Walking Through an Antibody Fv Design Against Ribosome-Binding Factor A

The target was ribosome-binding factor A from an actinobacterium, a protein that helps mature the small ribosomal subunit: MSEPNQRMRRVNSIVRAILAREVEMLDDARLNLVSITGVDTAPNLRTATVYLSALDMSGIDEVVDTLNSNTHRFQAVLGREVRMKYTPVLTFEADPAVISAERIERLLRDLGEEE
The binder was an antibody Fv, given here as its starting heavy and light variable domains: VH: EVQLQQSGPELVKPGASVKMSCKASGYTFTLSTMHWVKQKPGQGLEWIGYIFPGDGNTKYNEKFKGKATLTSDKSSSTAYMELSSLTSEDSAVYYCARGLTLAYWGQGTLVTVSA VL: DIVMTQSPATLSVTPGDRVSLSCRASQSVYQALHWYRQKSHESPRLLIKYVNKLESGIPSRFSGSGSGSDFTLSINSVEPEDVGVYYCQNNPNFLGTFGSGTKLEIK

The predicted pose of the binder on its target:
Amino acid sequence: MSEPNQRMRRVNSIVRAILAREVEMLDDARLNLVSITGVDTAPNLRTATVYLSALDMSGIDEVVDTLNSNTHRFQAVLGREVRMKYTPVLTFEADPAVISAERIERLLRDLGEEE
Amino acid sequence: EVQLQQSGPELVKPGASVKMSCKASGYTFTLSTMHWVKQKPGQGLEWIGYIFPGDGNTKYNEKFKGKATLTSDKSSSTAYMELSSLTSEDSAVYYCARGLTLAYWGQGTLVTVSA
Amino acid sequence: DIVMTQSPATLSVTPGDRVSLSCRASQSVYQALHWYRQKSHESPRLLIKYVNKLESGIPSRFSGSGSGSDFTLSINSVEPEDVGVYYCQNNPNFLGTFGSGTKLEIK
């Protein structure tokens, strides 16, 4: 019984594609070199978390805030273009895997310099 | 640590202009918006506008269009606000604040307009 | 143009009281509602962003709730250090509007 798992992967893929397009259409310098690394839509379709990375993660908080200030725009587009029972409430976050990887890289670099 | 150091108090005459500064440190200046907020003595907060130093784009509260001009200098990591045609209504403390959620604030610049 | 109305204008309480501060927008502001506290002679400080997300370093006695046009900041046990003026702000995209503020005093 993998049908719900495949359904959620398809939902996440569709949402990711639409949001990636809409982020590019904003043509906002704050969002330059930003990518969506994943979407996690709740099975009840009421919420979705959208994960982000940027080439320079030191600016990621402004990216997250810019996108979270535009959620109404993205939710409206999803409601028009995707046939779902509910339009999920969106939350944008910095990708924790990217954050963790960068922290580990800094720790390894710092240890190497001490040697 | 993010720090915003504002220029000192100004005593100016009606009809004149004043330009104040906000020097930023502890983050990448070009990757975050810089906001300006007015507070008259004993009164509330008014959002003036922001500048994004990465591309120089500005956004103004309509009330302050023609009154305030926001600029920045990437090489010195400094944001500026110029107030023109000063009147007693412009006597206030002016804050700079970093980011869309105004998470970091300068100490304020007192402007006193006196005949 | 969105008007942010805060009530009450002044709230006098005893330490340990649970308090609620109200912020009403003239139009729906979705999630772009933030709360700040300003102590006497200090710059404002962000407490809560996006209605209910507590800023790092802010004590857990602070919480936020609400949706659409009606929002509440709650302090579940007021401490003397919480004295100050509390502002809500709507910041959808590019228009920041502050409320008039609620002054919190200790009796």
């Amino acid at each position: 019984m993998s049908e719900p798992n495949q359904r959620m992967r398809r939902v996440n893929s569709i949402v990711r594609a639409i949001l990636a397009r809409e982020v590019e259409m904003l043509d906002d310098a704050r969002l330059n070199l930003v990518s969506i690394t994943g979407v996690d839509t709740a099975p009840n379709l009421r919420t979705a978390t959208v994960y982000l990375s940027a080439l320079d993660m030191s600016g990621i908080d402004e990216v997250v805030d810019t996108l979270n200030s535009n959620t109404h725009r993205f939710q409206a587009v999803l409601g028009r273009e995707v046939r779902m029972k509910y339009t999920p409430v969106l939350t944008f976050e910095a990708d924790p895997a990217v954050i963790s990887a960068e922290r580990i890289e800094r720790l390894l670099r710092d240890l190497g310099e001490e040697e | 640590e993010v720090q915003l150091q504002q220029s000192g108090p100004e005593l100016v005459k009606p009809g004149a202009s004043v330009k104040m500064s906000c020097k930023a440190s502890g983050y990448t200046f070009t990757l975050s918006t810089m906001h300006w907020v007015k507070q008259k003595p004993g009164q509330g907060l008014e959002w003036i506008g922001y500048i994004f130093p990465g591309d120089g784009n500005t956004k103004y509260n309509e009330k302050f269009k023609g009154k305030a001009t926001l600029t920045s200098d990437k090489s010195s990591s400094t944001a500026y606000m110029e107030l023109s045609s000063l009147t007693s209504e412009d006597s206030a403390v002016y804050y700079c604040a970093r980011g869309l959620t105004l998470a970091y604030w300068g100490q304020g610049t007192l402007v006193t307009v006196s005949a | 143009d969105i008007v942010m109305t805060q009530s009450p204008a002044t709230l006098s309480v005893t330490p340990g009281d649970r308090v609620s501060l109200s912020c009403r927008a003239s139009q729906s502001v979705y999630q772009a509602l933030h709360w700040y506290r300003q102590k006497s002679h200090e710059s404002p400080r962000l407490l809560i962003k996006y209605v209910n997300k507590l800023e790092s370093g802010i004590p857990s006695r602070f919480s936020g709730s609400g949706s659409g046009s009606d929002f509440t900041l709650s302090i579940n046990s007021v401490e003397p250090e919480d004295v100050g003026v509390y502002y809500c702000q709507n910041n959808p995209n590019f228009l920041g509007t502050f409320g008039s503020g609620t002054k919190l005093e200790i009796k």

Residues are numbered sequentially along each chain as shown, so the numbers may differ from standard antibody schemes. Everything below was computed, structures and outcomes alike: a model judged each interface, nothing was measured, and whether any of these designs really binds is unknown.

The site combined helical target residues, from S58 to H72, with the loop residues A29, R30 and D56. Much of it was acidic, with D56, E62 and D65 all in contact, while R30 supplied a positive charge. In the starting model, heavy T28 hydrogen-bonded to S58, and heavy L31 packed against D56 and G59. Heavy S32 and T33 both hydrogen-bonded to E62. Heavy F52 lay over A29 and R30, with heavy D55 also against A29. Heavy L100 made a backbone hydrogen bond to E62 and packed on D65 and T66. From the light chain, Y30 packed on H72, Y50 hydrogen-bonded to D65 and touched N68, and F94 packed on R30.

Each variant below was built on the parent, meaning the best design so far, and was compared with it.

1. The first variant carried the heavy-chain edit F52->D, in CDR-H2. It was predicted to be strongly harmful, so the parent stayed as it was. In the parent, F52 packed its ring against the target's A29 and R30. With aspartate there, the model gave no placement reliable enough to read contacts from. Losing a large aromatic surface probably mattered more than any attraction between the new negative charge and R30.

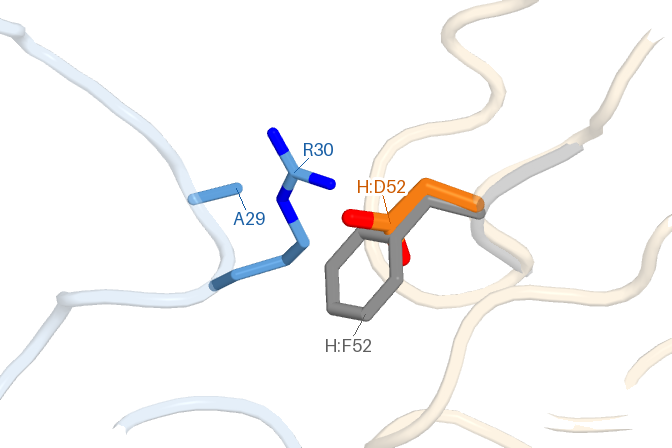
Heavy F52->D laid onto the earlier design's pose beside target A29 and R30, with the old side chain in gray, the new one in orange and the target's residues in blue. In every panel, a dashed line is a polar contact in that particular model; the text follows the consensus of the predictions, so the two can differ.

2. Next came the heavy-chain edit S32->G, in CDR-H1. This was predicted to be harmless, with no real change in rank, and the parent was kept. S32 had hydrogen-bonded to the target's E62; glycine, which has no side chain to do so, made only slight contact with it. The neighbouring heavy T33 gained a backbone hydrogen bond to the same E62, which may have made up for the loss.

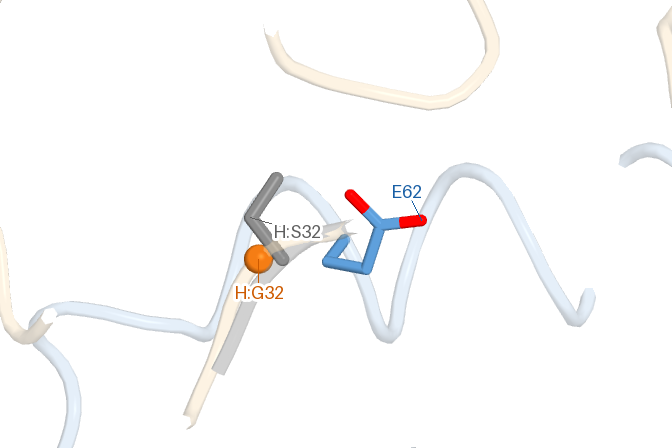
Heavy S32->G beside target E62.

3. The third variant changed the light chain, with the edit P92->Y in CDR-L3. It was predicted to be helpful and became the new parent, so Y92 was carried forward. P92 had made no lasting contact with the target, and Y92 itself only grazed S69 and H72. More changed around it: light N91 now hydrogen-bonded to S69, heavy Y50 to R30, and the backbone of heavy T33 to E62. The benefit may therefore have been largely indirect, and the contacts don't show how the edit brought it about.

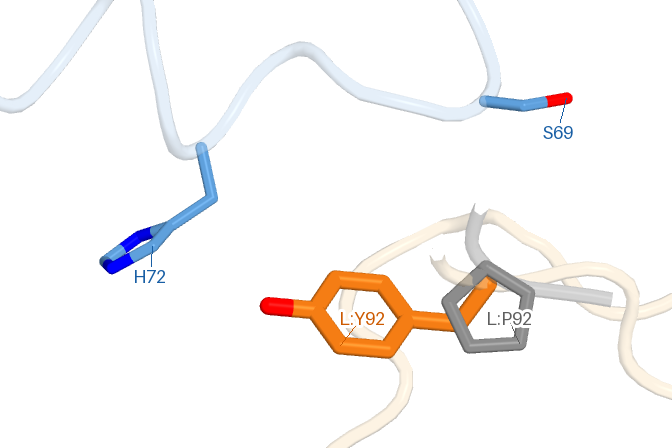
Light P92->Y beside target S69 and H72.

4. Heavy position 52 was then revisited with the edit F52->Y. The prediction was harmless, about level with the parent, which remained in place with F52. Tyrosine packed on the target's A29 and R30 just as phenylalanine had. The two side chains share an aromatic ring and differ by one hydroxyl, so it is likely that the ring was doing the work here.

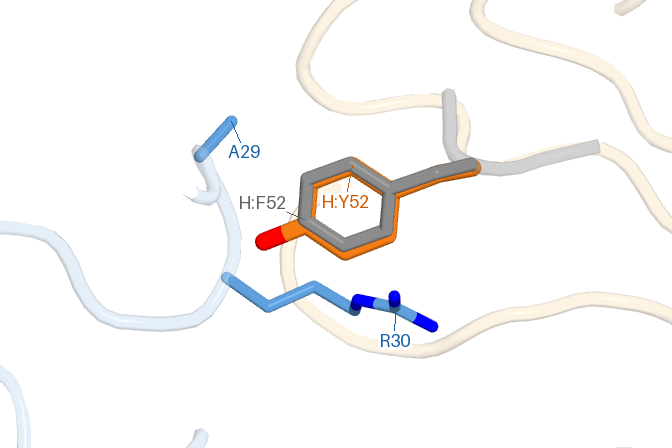
Heavy F52->Y beside target A29 and R30.

5. This variant combined two edits, heavy F52->L in CDR-H2 and light F94->G in CDR-L3. Together they were predicted to be strongly harmful, and neither was kept. In the parent, heavy F52 packed on the target's A29 and R30, while light F94 by now packed on T66 and S69. Neither replacement was placed with any confidence. Both edits removed an aromatic ring, and the glycine left no side chain at all, which is a plausible cause of the drop. The pair can't show how much of the harm belonged to each.

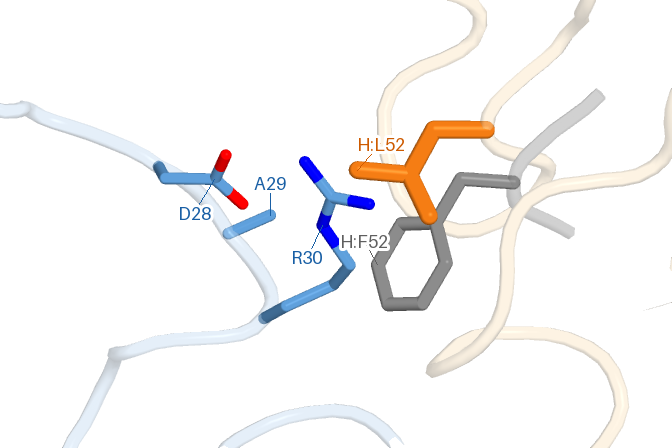
Heavy F52->L beside target D28, A29 and R30.

6. The heavy-chain edit T33->Y, in CDR-H1, followed. It was predicted to be strongly harmful, and the parent kept its threonine. T33 was closely engaged with the target's E62, packing on it and hydrogen-bonding through both side chain and backbone. For the tyrosine, the model offered no dependable position. Tyrosine also carries a hydroxyl, so polarity alone doesn't account for the result; its much greater bulk probably did not suit a spot held by a small side chain.

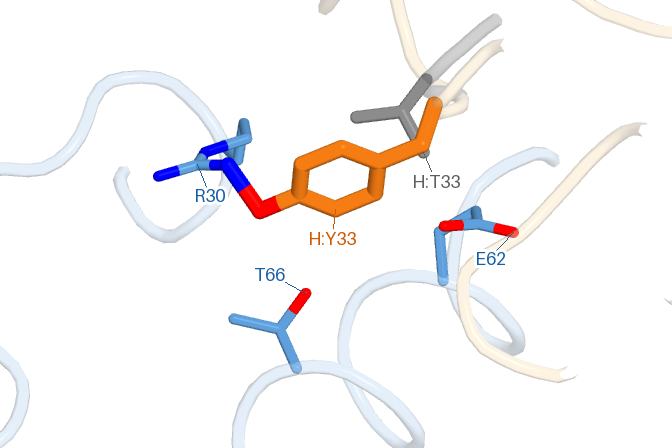
Heavy T33->Y beside target R30, E62 and T66.

7. In CDR-H2, the heavy-chain edit was Y50->Q. The variant was predicted to be harmful, though less severely than the one before it, and Y50 was retained. Y50 had hydrogen-bonded to the target's R30, whereas Q50 made only marginal contact with that residue. Light F94 shifted too, gaining packing on R30 and giving up its packing on S69. Glutamine is polar but smaller and not aromatic, so it was perhaps a poor substitute for tyrosine's reach.

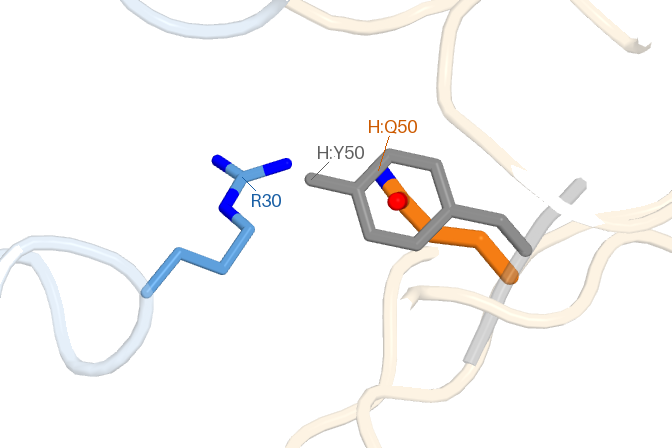
Heavy Y50->Q beside target R30.

8. The heavy-chain edit G99->R fell in CDR-H3. It was predicted to be helpful and was carried forward, giving a new parent with both light Y92 and heavy R99. G99 had made only faint contact with the target's E62. R99 packed on D61 and formed salt bridges with D61 and D65, and nearby heavy T101 gained a hydrogen bond to D65. The likely reason is charge: a positive side chain was placed among acidic target residues.

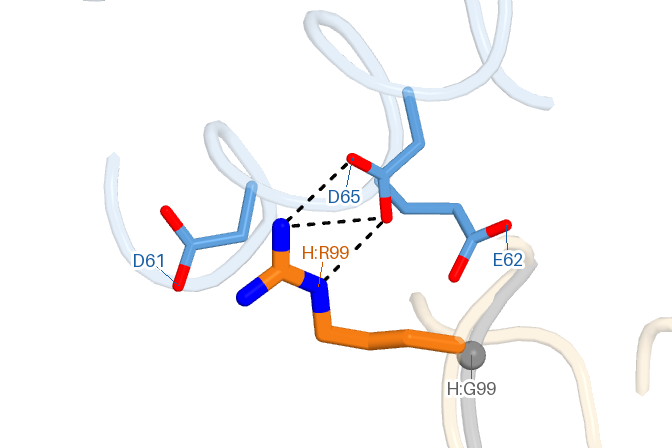
Heavy G99->R beside target D61, E62 and D65.

9. Two edits came together again, heavy F52->Y in CDR-H2 and light Y30->F in CDR-L1. The pair was predicted to be harmless, ranking about level with the parent, which was left unchanged. Heavy Y52 packed on the target's A29 and R30 as F52 had, and light F30 packed on H72 as Y30 had. Both swaps kept an aromatic ring and altered only a hydroxyl, which fits the lack of any clear effect.

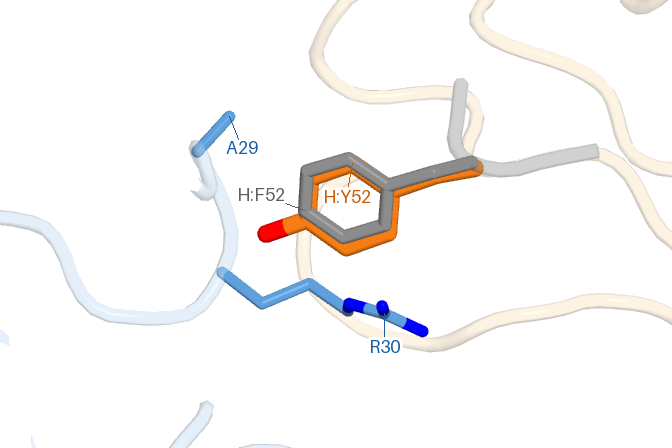
Heavy F52->Y beside target A29 and R30.

10. Here the light-chain edit Y30->F was made alone. It too was predicted to be harmless, and the parent kept Y30. The ring still packed on the target's H72, with or without the hydroxyl. That group had made no listed hydrogen bond to the target, so its loss would be expected to cost little.

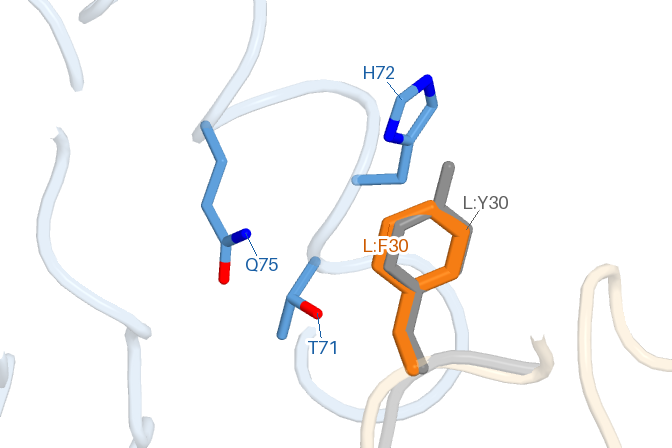
Light Y30->F beside target T71, H72 and Q75.

11. The heavy-chain edit L31->E was in CDR-H1. It was predicted to be harmful and was not kept. L31 had packed on the target's D56 and G59. E31 did find new partners, hydrogen-bonding to S58 and to the backbone of G59, but it also brought a negative charge close to D56. Three hydrogen bonds disappeared elsewhere: heavy T28 to S58, heavy T101 to D65, and light Y92 to H72. Repulsion between like charges probably contributed, and the new bonds evidently did not compensate in the prediction.

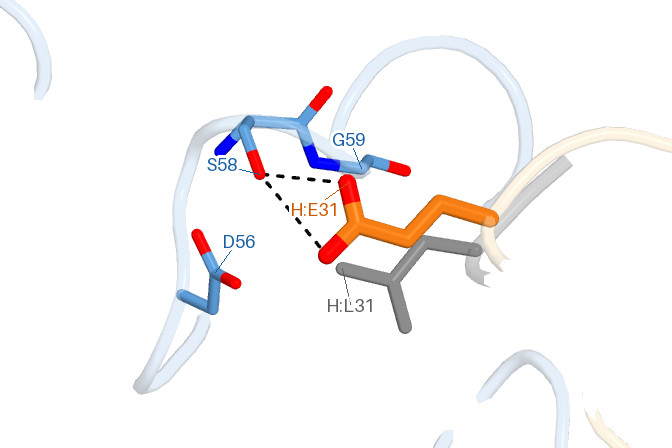
Heavy L31->E beside target D56, S58 and G59.

12. The heavy-chain edit F52->Y was now tried by itself on the parent carrying light Y92 and heavy R99. The prediction was again neutral, and F52 stayed. Packing on the target's A29 and R30 was preserved. An aromatic ring at this position seemed to be enough, whether or not it bore a hydroxyl.

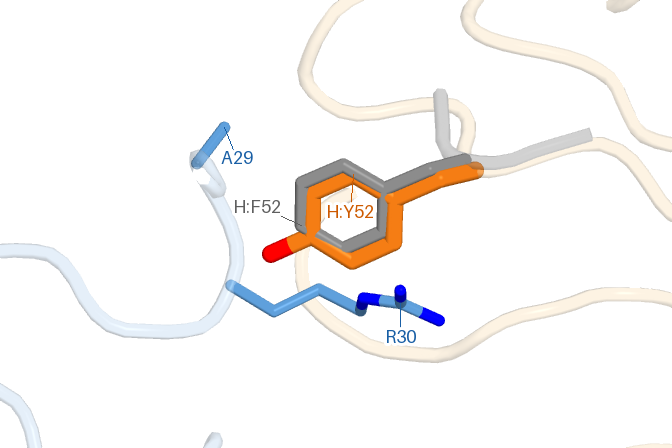
Heavy F52->Y beside target A29 and R30.

13. The same position then received the heavy-chain edit F52->I. This variant was predicted to be harmful, and the parent was unchanged. Isoleucine still packed on the target's R30 but no longer on A29. Farther away, heavy L100 lost its packing on E62, and light Q31 its packing on V89. Isoleucine is greasy but smaller than phenylalanine and has no ring, so greasiness alone was probably not sufficient.

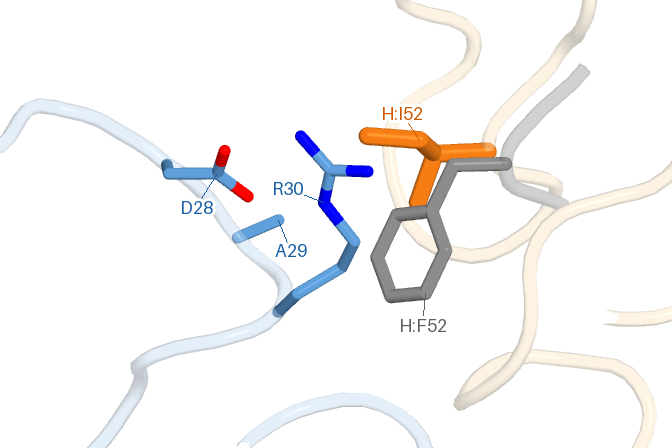
Heavy F52->I beside target D28, A29 and R30.

14. This variant paired heavy F52->Y, in CDR-H2, with light F94->E, in CDR-L3. The pair was predicted to be helpful, and both edits were carried into a new parent. Heavy Y52 kept the packing on the target's A29 and R30. Light F94 had packed on T66 and S69; E94 instead formed a salt bridge with R30 and a hydrogen bond to N70, though it also sat near the like-charged D28. Light Y30 gained packing on Q75 and light N93 on H72, while heavy L100 lost packing on E62 and two hydrogen bonds went, heavy T101 to D65 and light Y92 to H72. Since F52->Y alone had been neutral on this same parent, the gain probably depended on F94->E, by itself or in concert with Y52. Opposite charges meeting at R30 offer a likely reason.

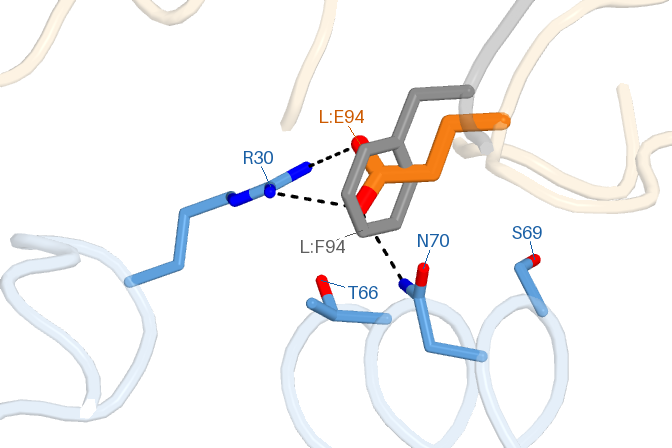
Light F94->E beside target R30, T66, S69 and N70.

15. The light-chain edit Y30->F was repeated on the new parent. It was once more predicted to be harmless, so Y30 was retained. Both tyrosine and phenylalanine packed on the target's H72 and Q75. As before, the ring appeared to matter more than the hydroxyl.

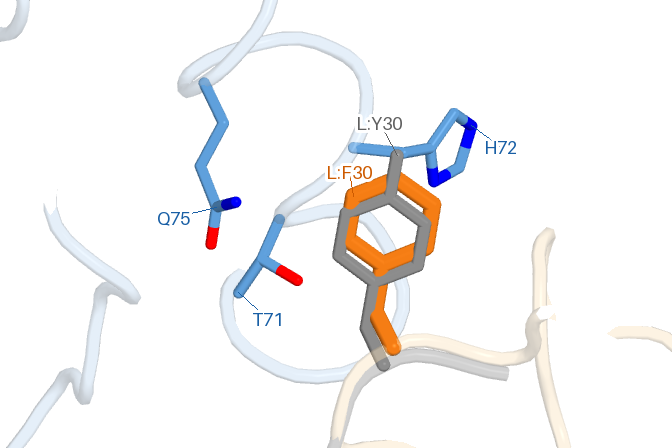
Light Y30->F beside target T71, H72 and Q75.

The overall best was therefore the parent from variant 14, with heavy F52->Y/G99->R and light P92->Y/F94->E. It was predicted to be far better than the starting design, and its modelled interface was a confident one: VH: EVQLQQSGPELVKPGASVKMSCKASGYTFTLSTMHWVKQKPGQGLEWIGYIYPGDGNTKYNEKFKGKATLTSDKSSSTAYMELSSLTSEDSAVYYCARRLTLAYWGQGTLVTVSA VL: DIVMTQSPATLSVTPGDRVSLSCRASQSVYQALHWYRQKSHESPRLLIKYVNKLESGIPSRFSGSGSGSDFTLSINSVEPEDVGVYYCQNNYNELGTFGSGTKLEIK

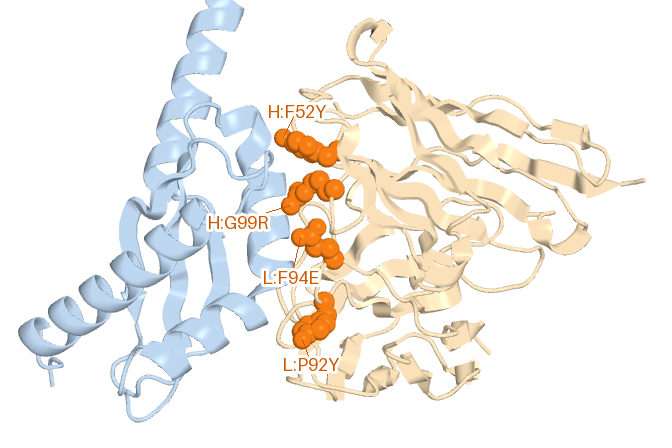
The whole final complex, with the target in pale blue, the binder in pale orange and the side chains that differ from the start shown as orange spheres.

What does this target want from a binder? The predictions favored an aromatic side chain at heavy 52, over A29 and R30: phenylalanine and tyrosine were interchangeable, isoleucine was worse and aspartate far worse. Leucine also did badly, but only alongside a second edit. At heavy 50, tyrosine was preferred to glutamine for meeting R30. Light 30 kept its packing on H72 with either tyrosine or phenylalanine.

Charge had to suit its surroundings. Arginine at heavy 99 was favored over glycine beside D61 and D65, while glutamate at heavy 31 fared worse than leucine near D56. Glutamate at light 94 reached R30 and probably helped, although it was tested only together with heavy Y52. Aspartate at heavy 52 also lay in R30's neighbourhood and failed badly, so an opposite charge nearby was no guarantee.

Around E62, the small threonine at heavy 33 was strongly preferred to tyrosine, while heavy 32 tolerated glycine. Tyrosine at light 92 was favored over proline, for reasons the contacts only partly reveal. Heavy L100 and light Y50 made steady modelled contacts with D65 but were never edited, so their importance remains untested. In short, the predictions favor keeping the aromatic rings over A29, R30 and H72, placing positive charge by D61 and D65, and avoiding bulk at heavy 33 and negative charge beside D56.